Client: My target is a POTRA domain-containing protein from Enterobacterales: TSFAYGANLRLKVEGLEGQLEKNVRVQLSNITTEEVAPDGRVRARVEKAIKEGLRPLGYYQPTVTFSYQENTPPTRPVLTAKVELG

The starting nanobody, numbered sequentially like the target, is: QVQLVESGGGSVQAGGSLRLSCAASGSTYRINIFGWFRQAPGKEREGVAALILLIDTAYYADSVKGRFTVSLDNAKNTVYLQMNSLKPEDTALYYCAANLRGGILYFEPSEYDYWGQGTQVTVSA

Folding the sequences together gives this model.
Amino acid sequence: TSFAYGANLRLKVEGLEGQLEKNVRVQLSNITTEEVAPDGRVRARVEKAIKEGLRPLGYYQPTVTFSYQENTPPTRPVLTAKVELG
Amino acid sequence: QVQLVESGGGSVQAGGSLRLSCAASGSTYRINIFGWFRQAPGKEREGVAALILLIDTAYYADSVKGRFTVSLDNAKNTVYLQMNSLKPEDTALYYCAANLRGGILYFEPSEYDYWGQGTQVTVSA
């Protein structure tokens, strides 16, 4: 079990504003605590959510790159997704 | 199991401020979304604010946007609702709720798994 995940991970998205950011954040809200395990599944899941948020607004091939910052509790570790719309 | 306890309610004159607290205990690591709801007499329970923990993003009902702010103290497992510029129409029983599944319907009460007992906020003219 991944008891240290979910509320103990913070995700930031960079490179989006306005309606694009709103749509993406709606899709990101569907990610469950079990999906945020550190085994690489979370990055794929986040990329999927970003693509699902952008596609209806006409962006089909965004590039998403990740960076990760560890922190000491109570400060949550941060996974940053940088988005380039292509 | 998650338990939620609200506090900080009270009476205030219009234009005043209150800060509500929601202390979470139990399996708090599983919480995806904290929601604040309110219910005035004779009305349906309505969503006021929601904090999506994974993306550290808050959403607000239009009626409170710009006046209310939600925040989290992760060390204390406590979410806050700062209510500024209060109006008589903000008078209600305020509830904290926790959603463990995620989802985009964060203002729908049926999407929340655990609820607090509520704390009364009364705003006089």

Consultant: The structures and binding effects here all come from a prediction model, so they are presumably reasonable guesses, but not measurements.

Client: What does L54→G do in the nanobody's CDR2?

Consultant: L54 nestles among target L9, L11, I31 and V36, and forms a backbone-to-backbone hydrogen bond with L11. The variant ranks worse, so the starting design remains the running best. No reliable binding pose emerges. Glycine removes the side chain and loosens the backbone, probably costing the loop its hydrophobic anchor.

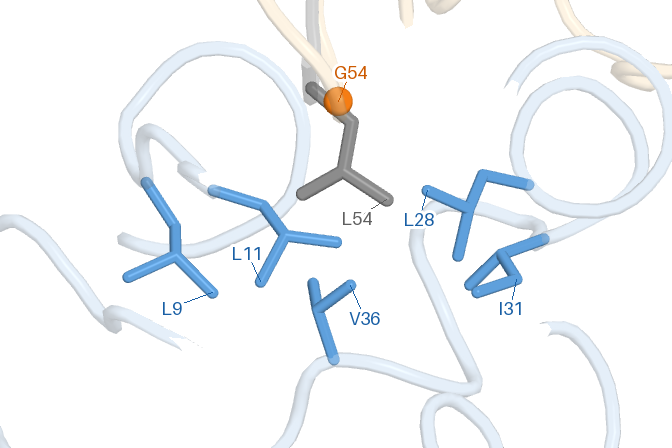
L54→G laid onto the earlier pose near target L9, L11, I31 and V36, with the old side chain gray, the new residue orange and target residues blue. Dashes in these pictures mark polar contacts in a single prediction; the discussion ignores those that don't recur across predictions.

Client: And L54→F?

Consultant: From the same leucine in that hydrophobic pocket, predicted binding is improved, making this the running best. F54 keeps leucine's contacts and also reaches target V42 and V46, while binder I55 gains contact with target S29. The larger ring seems to fill the pocket more fully.

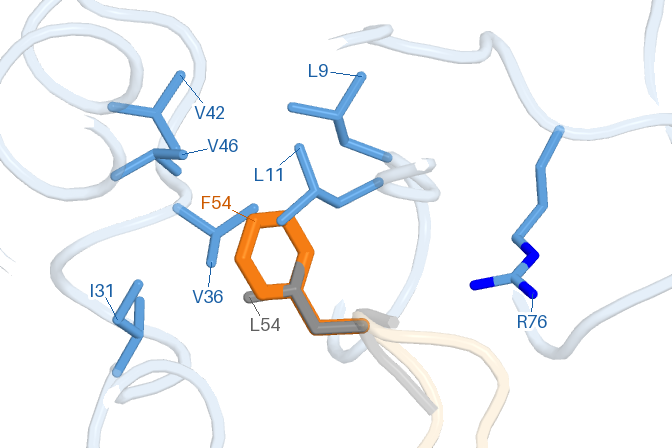
L54→F among target L9, L11, I31, V36, V42 and V46.

Client: What about I104→A in CDR3?

Consultant: I104 only grazes target V26, S29 and N30. The variant outperforms the running best in silico and replaces it. The backbone of A104 hydrogen-bonds to target N30, and binder Y59 and R101 gain hydrogen bonds to the backbones of target R25 and T33, respectively. Trimming a bulky side chain that contributes little may let the loop settle closer.

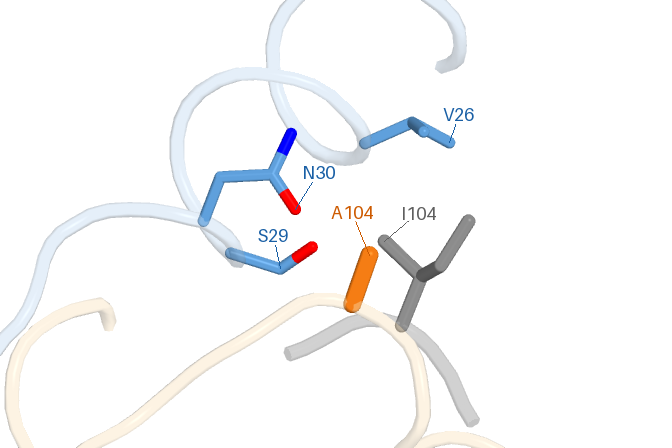
I104→A beside target V26, S29 and N30.

Client: How does T57→L fare in CDR2?

Consultant: T57 hydrogen-bonds to target R25. This substitution ranks worse and is dropped. Leucine rests against R25 but cannot make the bond, and the pose shifts. Binder D56 loses its packing against target R10 and its salt bridge to R76, and binder Y59 loses its bond to R25. A polar partner for R25 may help hold the loop in position.

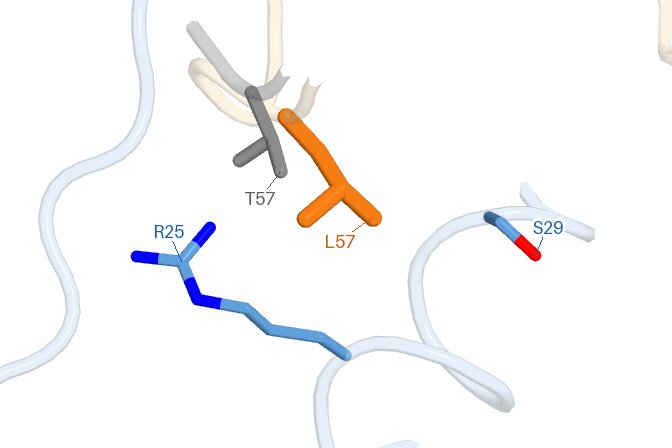
T57→L near target R25 and S29.

Client: Suppose the next round makes F54→Y.

Consultant: F54 sits among target L9, L11, I31, V36, V42 and V46. With tyrosine, predicted binding is greatly reduced, so phenylalanine stays. The model finds no dependable pose. Tyrosine adds only a hydroxyl, but burying that group among hydrophobic side chains without a hydrogen-bond partner is likely to be costly.

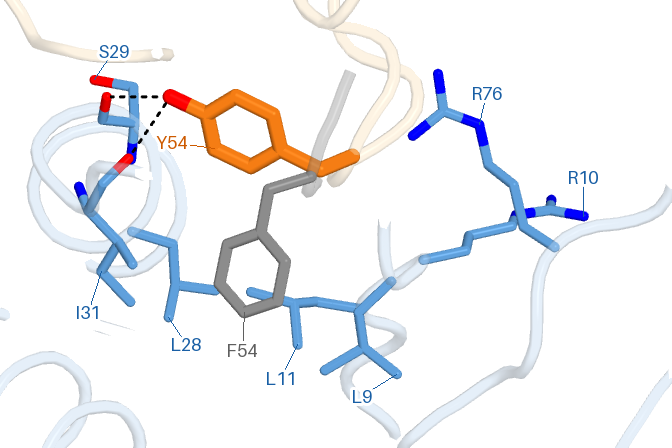
F54→Y with target L9, R10, L11, L28, S29, I31 and R76.

Client: What happens with F34→V in CDR1?

Consultant: F34 has no consistent contact with the target. The variant ranks better and becomes the running best. V34 meets target Y5, as does binder A24, while the backbone of binder C22 hydrogen-bonds to Y5 and binder T28 bonds to the backbone of target A4. The recently gained bonds from binder Y59 and R101 disappear. The smaller side chain plausibly makes room for Y5, letting the target's N-terminal segment lie against the nanobody.

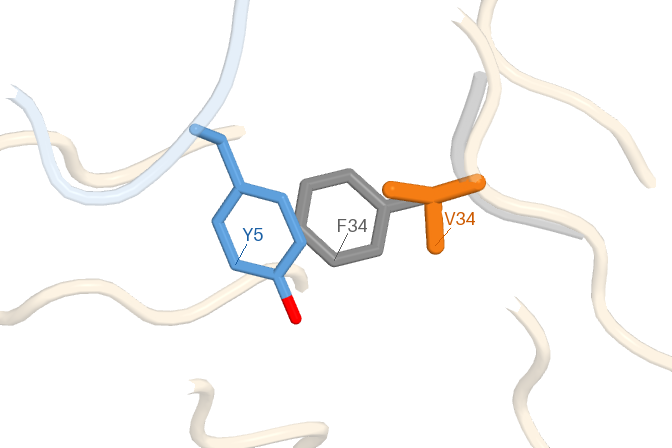
F34→V next to target Y5.

Client: And N32→Q, also in CDR1?

Consultant: N32 lightly brushes target I31, T32 and T33. Predicted binding is essentially unchanged, and the substitution is not kept. Q32 lies against target T32, and binder Y29 gains contact with target E34, but other contacts go, including the bond from binder C22 to target Y5. Gains and losses seem to cancel.

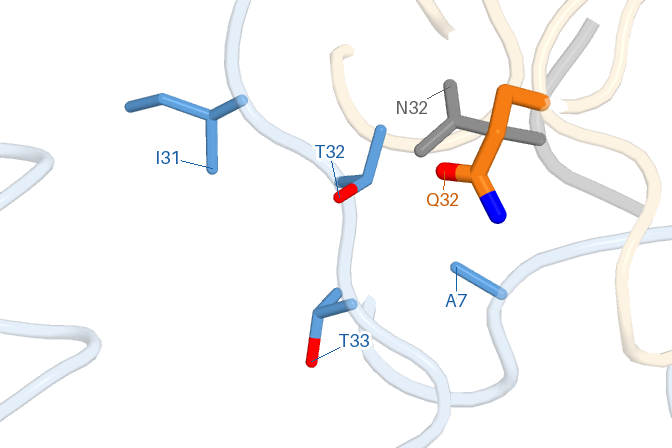
N32→Q near target A7, I31, T32 and T33.

Client: What about N32→R?

Consultant: Replacing the same lightly engaged asparagine, arginine underperforms in silico and is set aside. R32 touches target T33, but the hydrogen bonds from binder T28 to target A4 and binder R30 to target T33 vanish, along with binder L53's contact with target G6. A long, charged side chain may disturb CDR1 more than a neutral amide does.

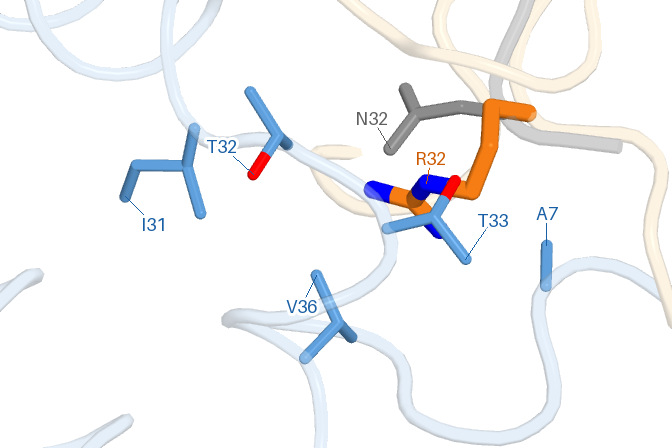
N32→R near target A7, I31, T32, T33 and V36.

Client: How does T57→H do?

Consultant: T57 still offers its hydrogen bond to target R25. Histidine improves predicted binding, giving a new running best. H57 both bonds to R25 and lies against it, and binder I52 and Y106 gain contacts with target S29. Some contacts are lost, including the salt bridge from binder D56 to target R10. Leucine supplied only packing and threonine only the bond, so the combination is probably what helps.

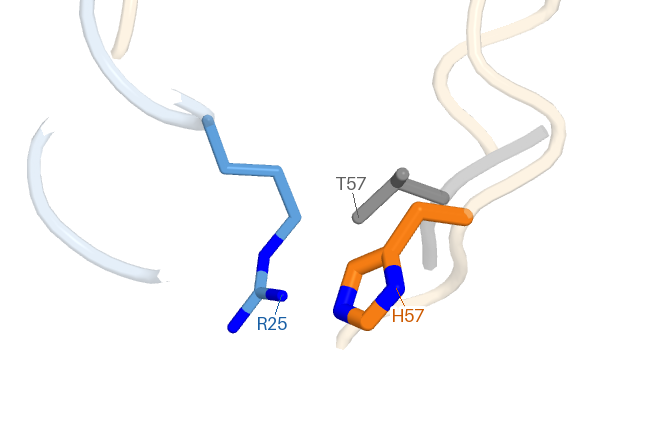
T57→H beside target R25.

Client: What does I31→L do in CDR1?

Consultant: Binder I31 leans on target Y5. The variant ranks worse, so isoleucine stays. L31 still touches Y5 and adds a backbone bond with target G6, but binder Y29 and N32 lose their hydrogen bonds to target T33, and N32 leaves target T32. The differently branched side chain appears to rearrange CDR1 at the expense of those contacts.

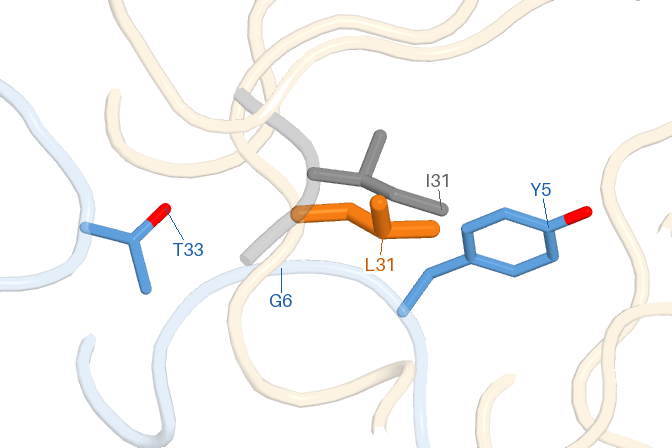
I31→L with target Y5, G6 and T33.

Client: Suppose we revert with F54→L.

Consultant: F54 now contacts target L9, R10, L11, I31, V36 and V46. The reversion ranks about the same, and the running best keeps phenylalanine. Leucine loses R10 and V46 but holds the rest, including the backbone bond to L11, and binder D56 regains its salt bridge to R10. Phenylalanine's earlier advantage seems to depend on context, perhaps mattering less once other contacts support the pose.

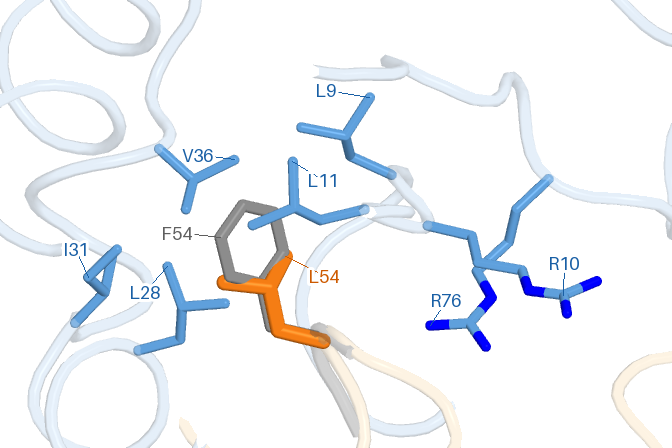
F54→L among target L9, R10, L11, L28, I31, V36 and R76.

Client: And its CDR2 neighbor, with L53→Y?

Consultant: L53 touches target Y5, and its backbone hydrogen-bonds to target R76. Predicted binding is reduced, and the substitution is discarded. The R76 bond survives, but the pose moves: binder residues 53, C22 and A24 all lose Y5, and binder T28 loses its bond to target A4. The larger ring probably crowds the space where Y5 sits.

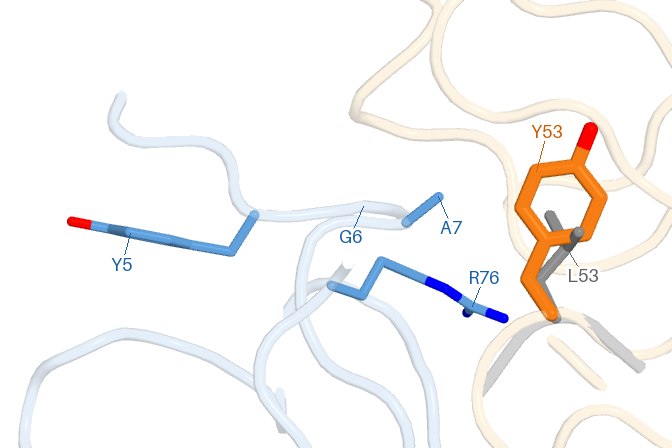
L53→Y near target Y5, G6, A7 and R76.

Client: What about L53→Q?

Consultant: This replaces the same leucine beside target Y5 and R76. It ranks far worse, so L53 remains. Q53 keeps both contacts and adds target G6, while binder Y29 and N32 lose their hold on target T32 and T33. A polar amide may suit Y5's hydrophobic surroundings poorly, though the contacts alone do not explain so large a drop.

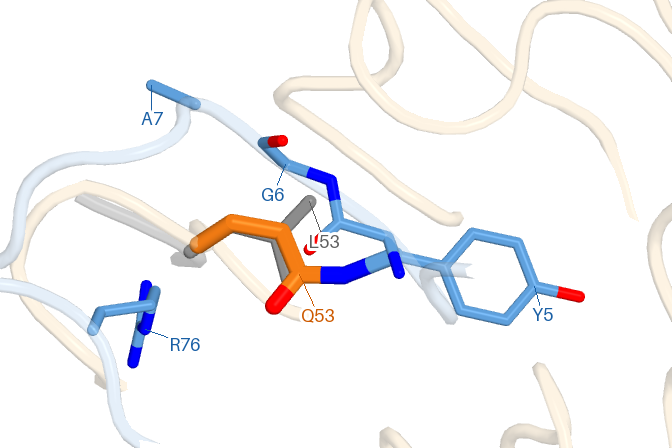
L53→Q near target Y5, G6, A7 and R76.

Client: How does G26→R fare in CDR1?

Consultant: G26 makes no lasting contact with the target. The variant underperforms in silico and is not carried forward. R26 reaches target T1 and binder I31 engages target A4, but binder T28 loses its hydrogen bonds to target A4 and G6, and binder Y29 its bond to T33. The target's N-terminal segment seems to settle differently against CDR1.

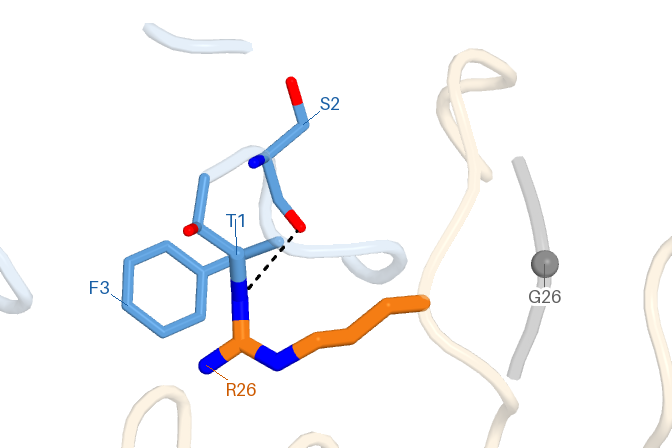
G26→R with target T1, S2 and F3, the old binder laid onto the new pose.

Client: And G26→L?

Consultant: The glycine again has no steady contact to lose. Leucine ranks worse too, leaving the running best as it is. L26 finds no steady partner, yet the same bonds from binder T28 and Y29 disappear. Since such different side chains cause similar losses, glycine probably permits a backbone shape that CDR1 needs.

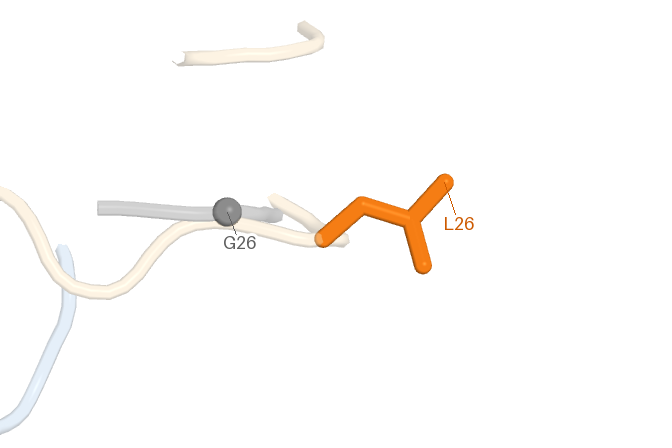
G26→L, the old binder laid onto the new pose, with no target residue close enough to be drawn.

Client: What happens with T28→I in the same loop?

Consultant: T28 rests against target A4, hydrogen-bonds to its backbone, and pairs backbone to backbone with target G6. Predicted binding is reduced, so threonine is retained. I28 touches target F3 instead. Isoleucine is branched like threonine but lacks the hydroxyl, which likely helps pin the target's backbone in place.

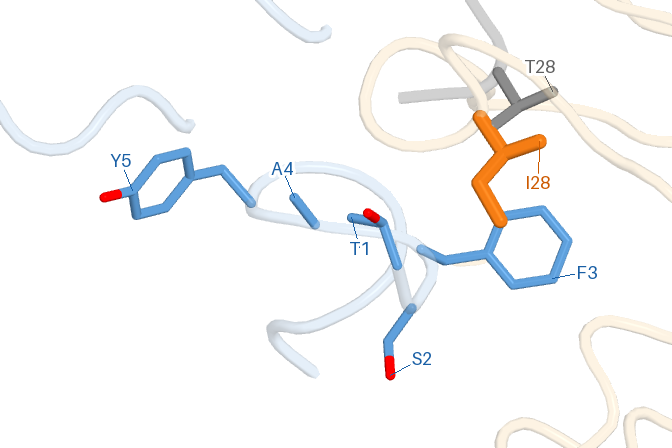
T28→I near target T1, S2, F3, A4 and Y5.

Client: What about L100→D in CDR3?

Consultant: L100 only skims target T32. Aspartate underperforms in silico and is dropped. D100 and binder R30 each gain a backbone hydrogen bond to target T33, but binder Y29 and N32 lose theirs to that residue, and N32 loses contact with target T32. The new charge may unsettle neighboring CDR1 more than the new bonds can offset.

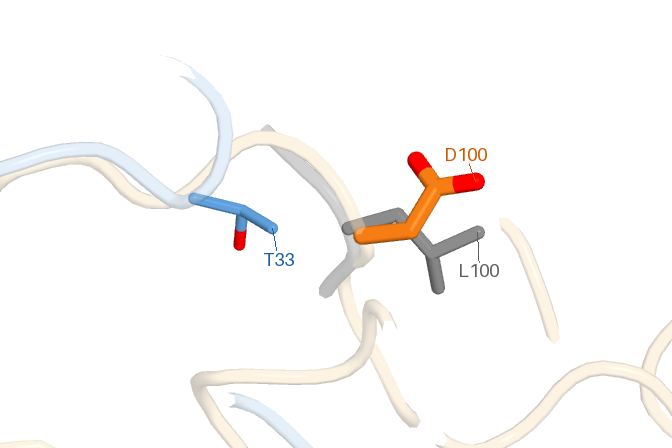
L100→D beside target T33, the old binder laid onto the new pose.

Client: And N32→T?

Consultant: In the running best, N32 lies against target T32 and hydrogen-bonds to the backbone of target T33. Predicted binding is about unchanged, so asparagine stays. Threonine makes the same contacts, suggesting that either small polar side chain can do this job.

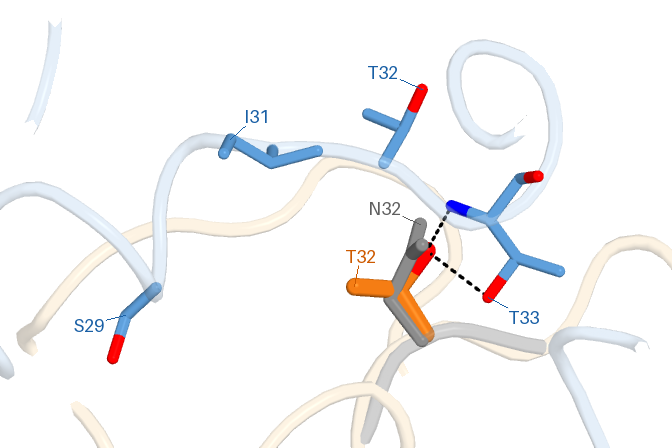
N32→T near target S29, I31, T32 and T33.

Client: Which design is best overall?

Consultant: The one with F34→V + L54→F + T57→H + I104→A. It ranks far better than the start, and its interface is predicted with confidence.

Its sequence is: QVQLVESGGGSVQAGGSLRLSCAASGSTYRINIVGWFRQAPGKEREGVAALILFIDHAYYADSVKGRFTVSLDNAKNTVYLQMNSLKPEDTALYYCAANLRGGALYFEPSEYDYWGQGTQVTVSA

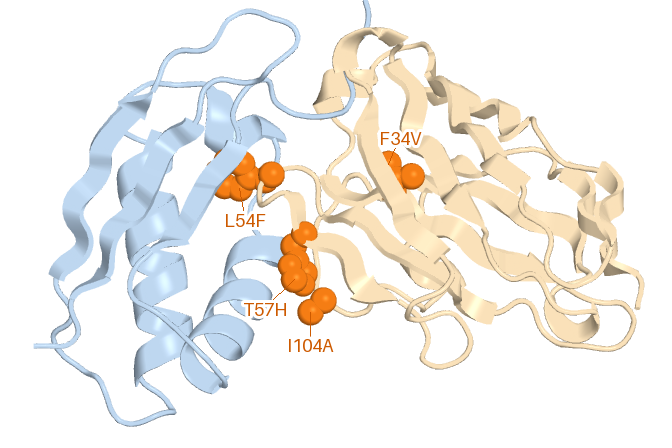
The whole final complex, with the target pale blue, the binder pale orange and the side chains that differ from the start as orange spheres.

Client: So what does this target want from a binder?

Consultant: The predictions favor a hydrophobic anchor at binder position 54, phenylalanine or, in the later design, leucine, in the pocket formed by target L9, L11, I31 and V36. Target R25 is best served by a side chain at binder 57 that both packs and hydrogen-bonds, as histidine does. Target Y5 favors a roomy hydrophobic cradle that includes binder I31, V34 and L53.

Around these, the predictions favor a small residue at binder 104 near target N30, glycine at 26, threonine at 28 to bond with the target's N-terminal backbone, and a neutral polar residue at 32 beside target T32 and T33. They disfavor glycine or tyrosine at 54, leucine at 31 or 57, a bulky or polar replacement at 53, arginine at 32 and aspartate at 100. New contacts are not enough in themselves, since several variants gain some and still rank worse as CDR1 loses its existing hydrogen bonds.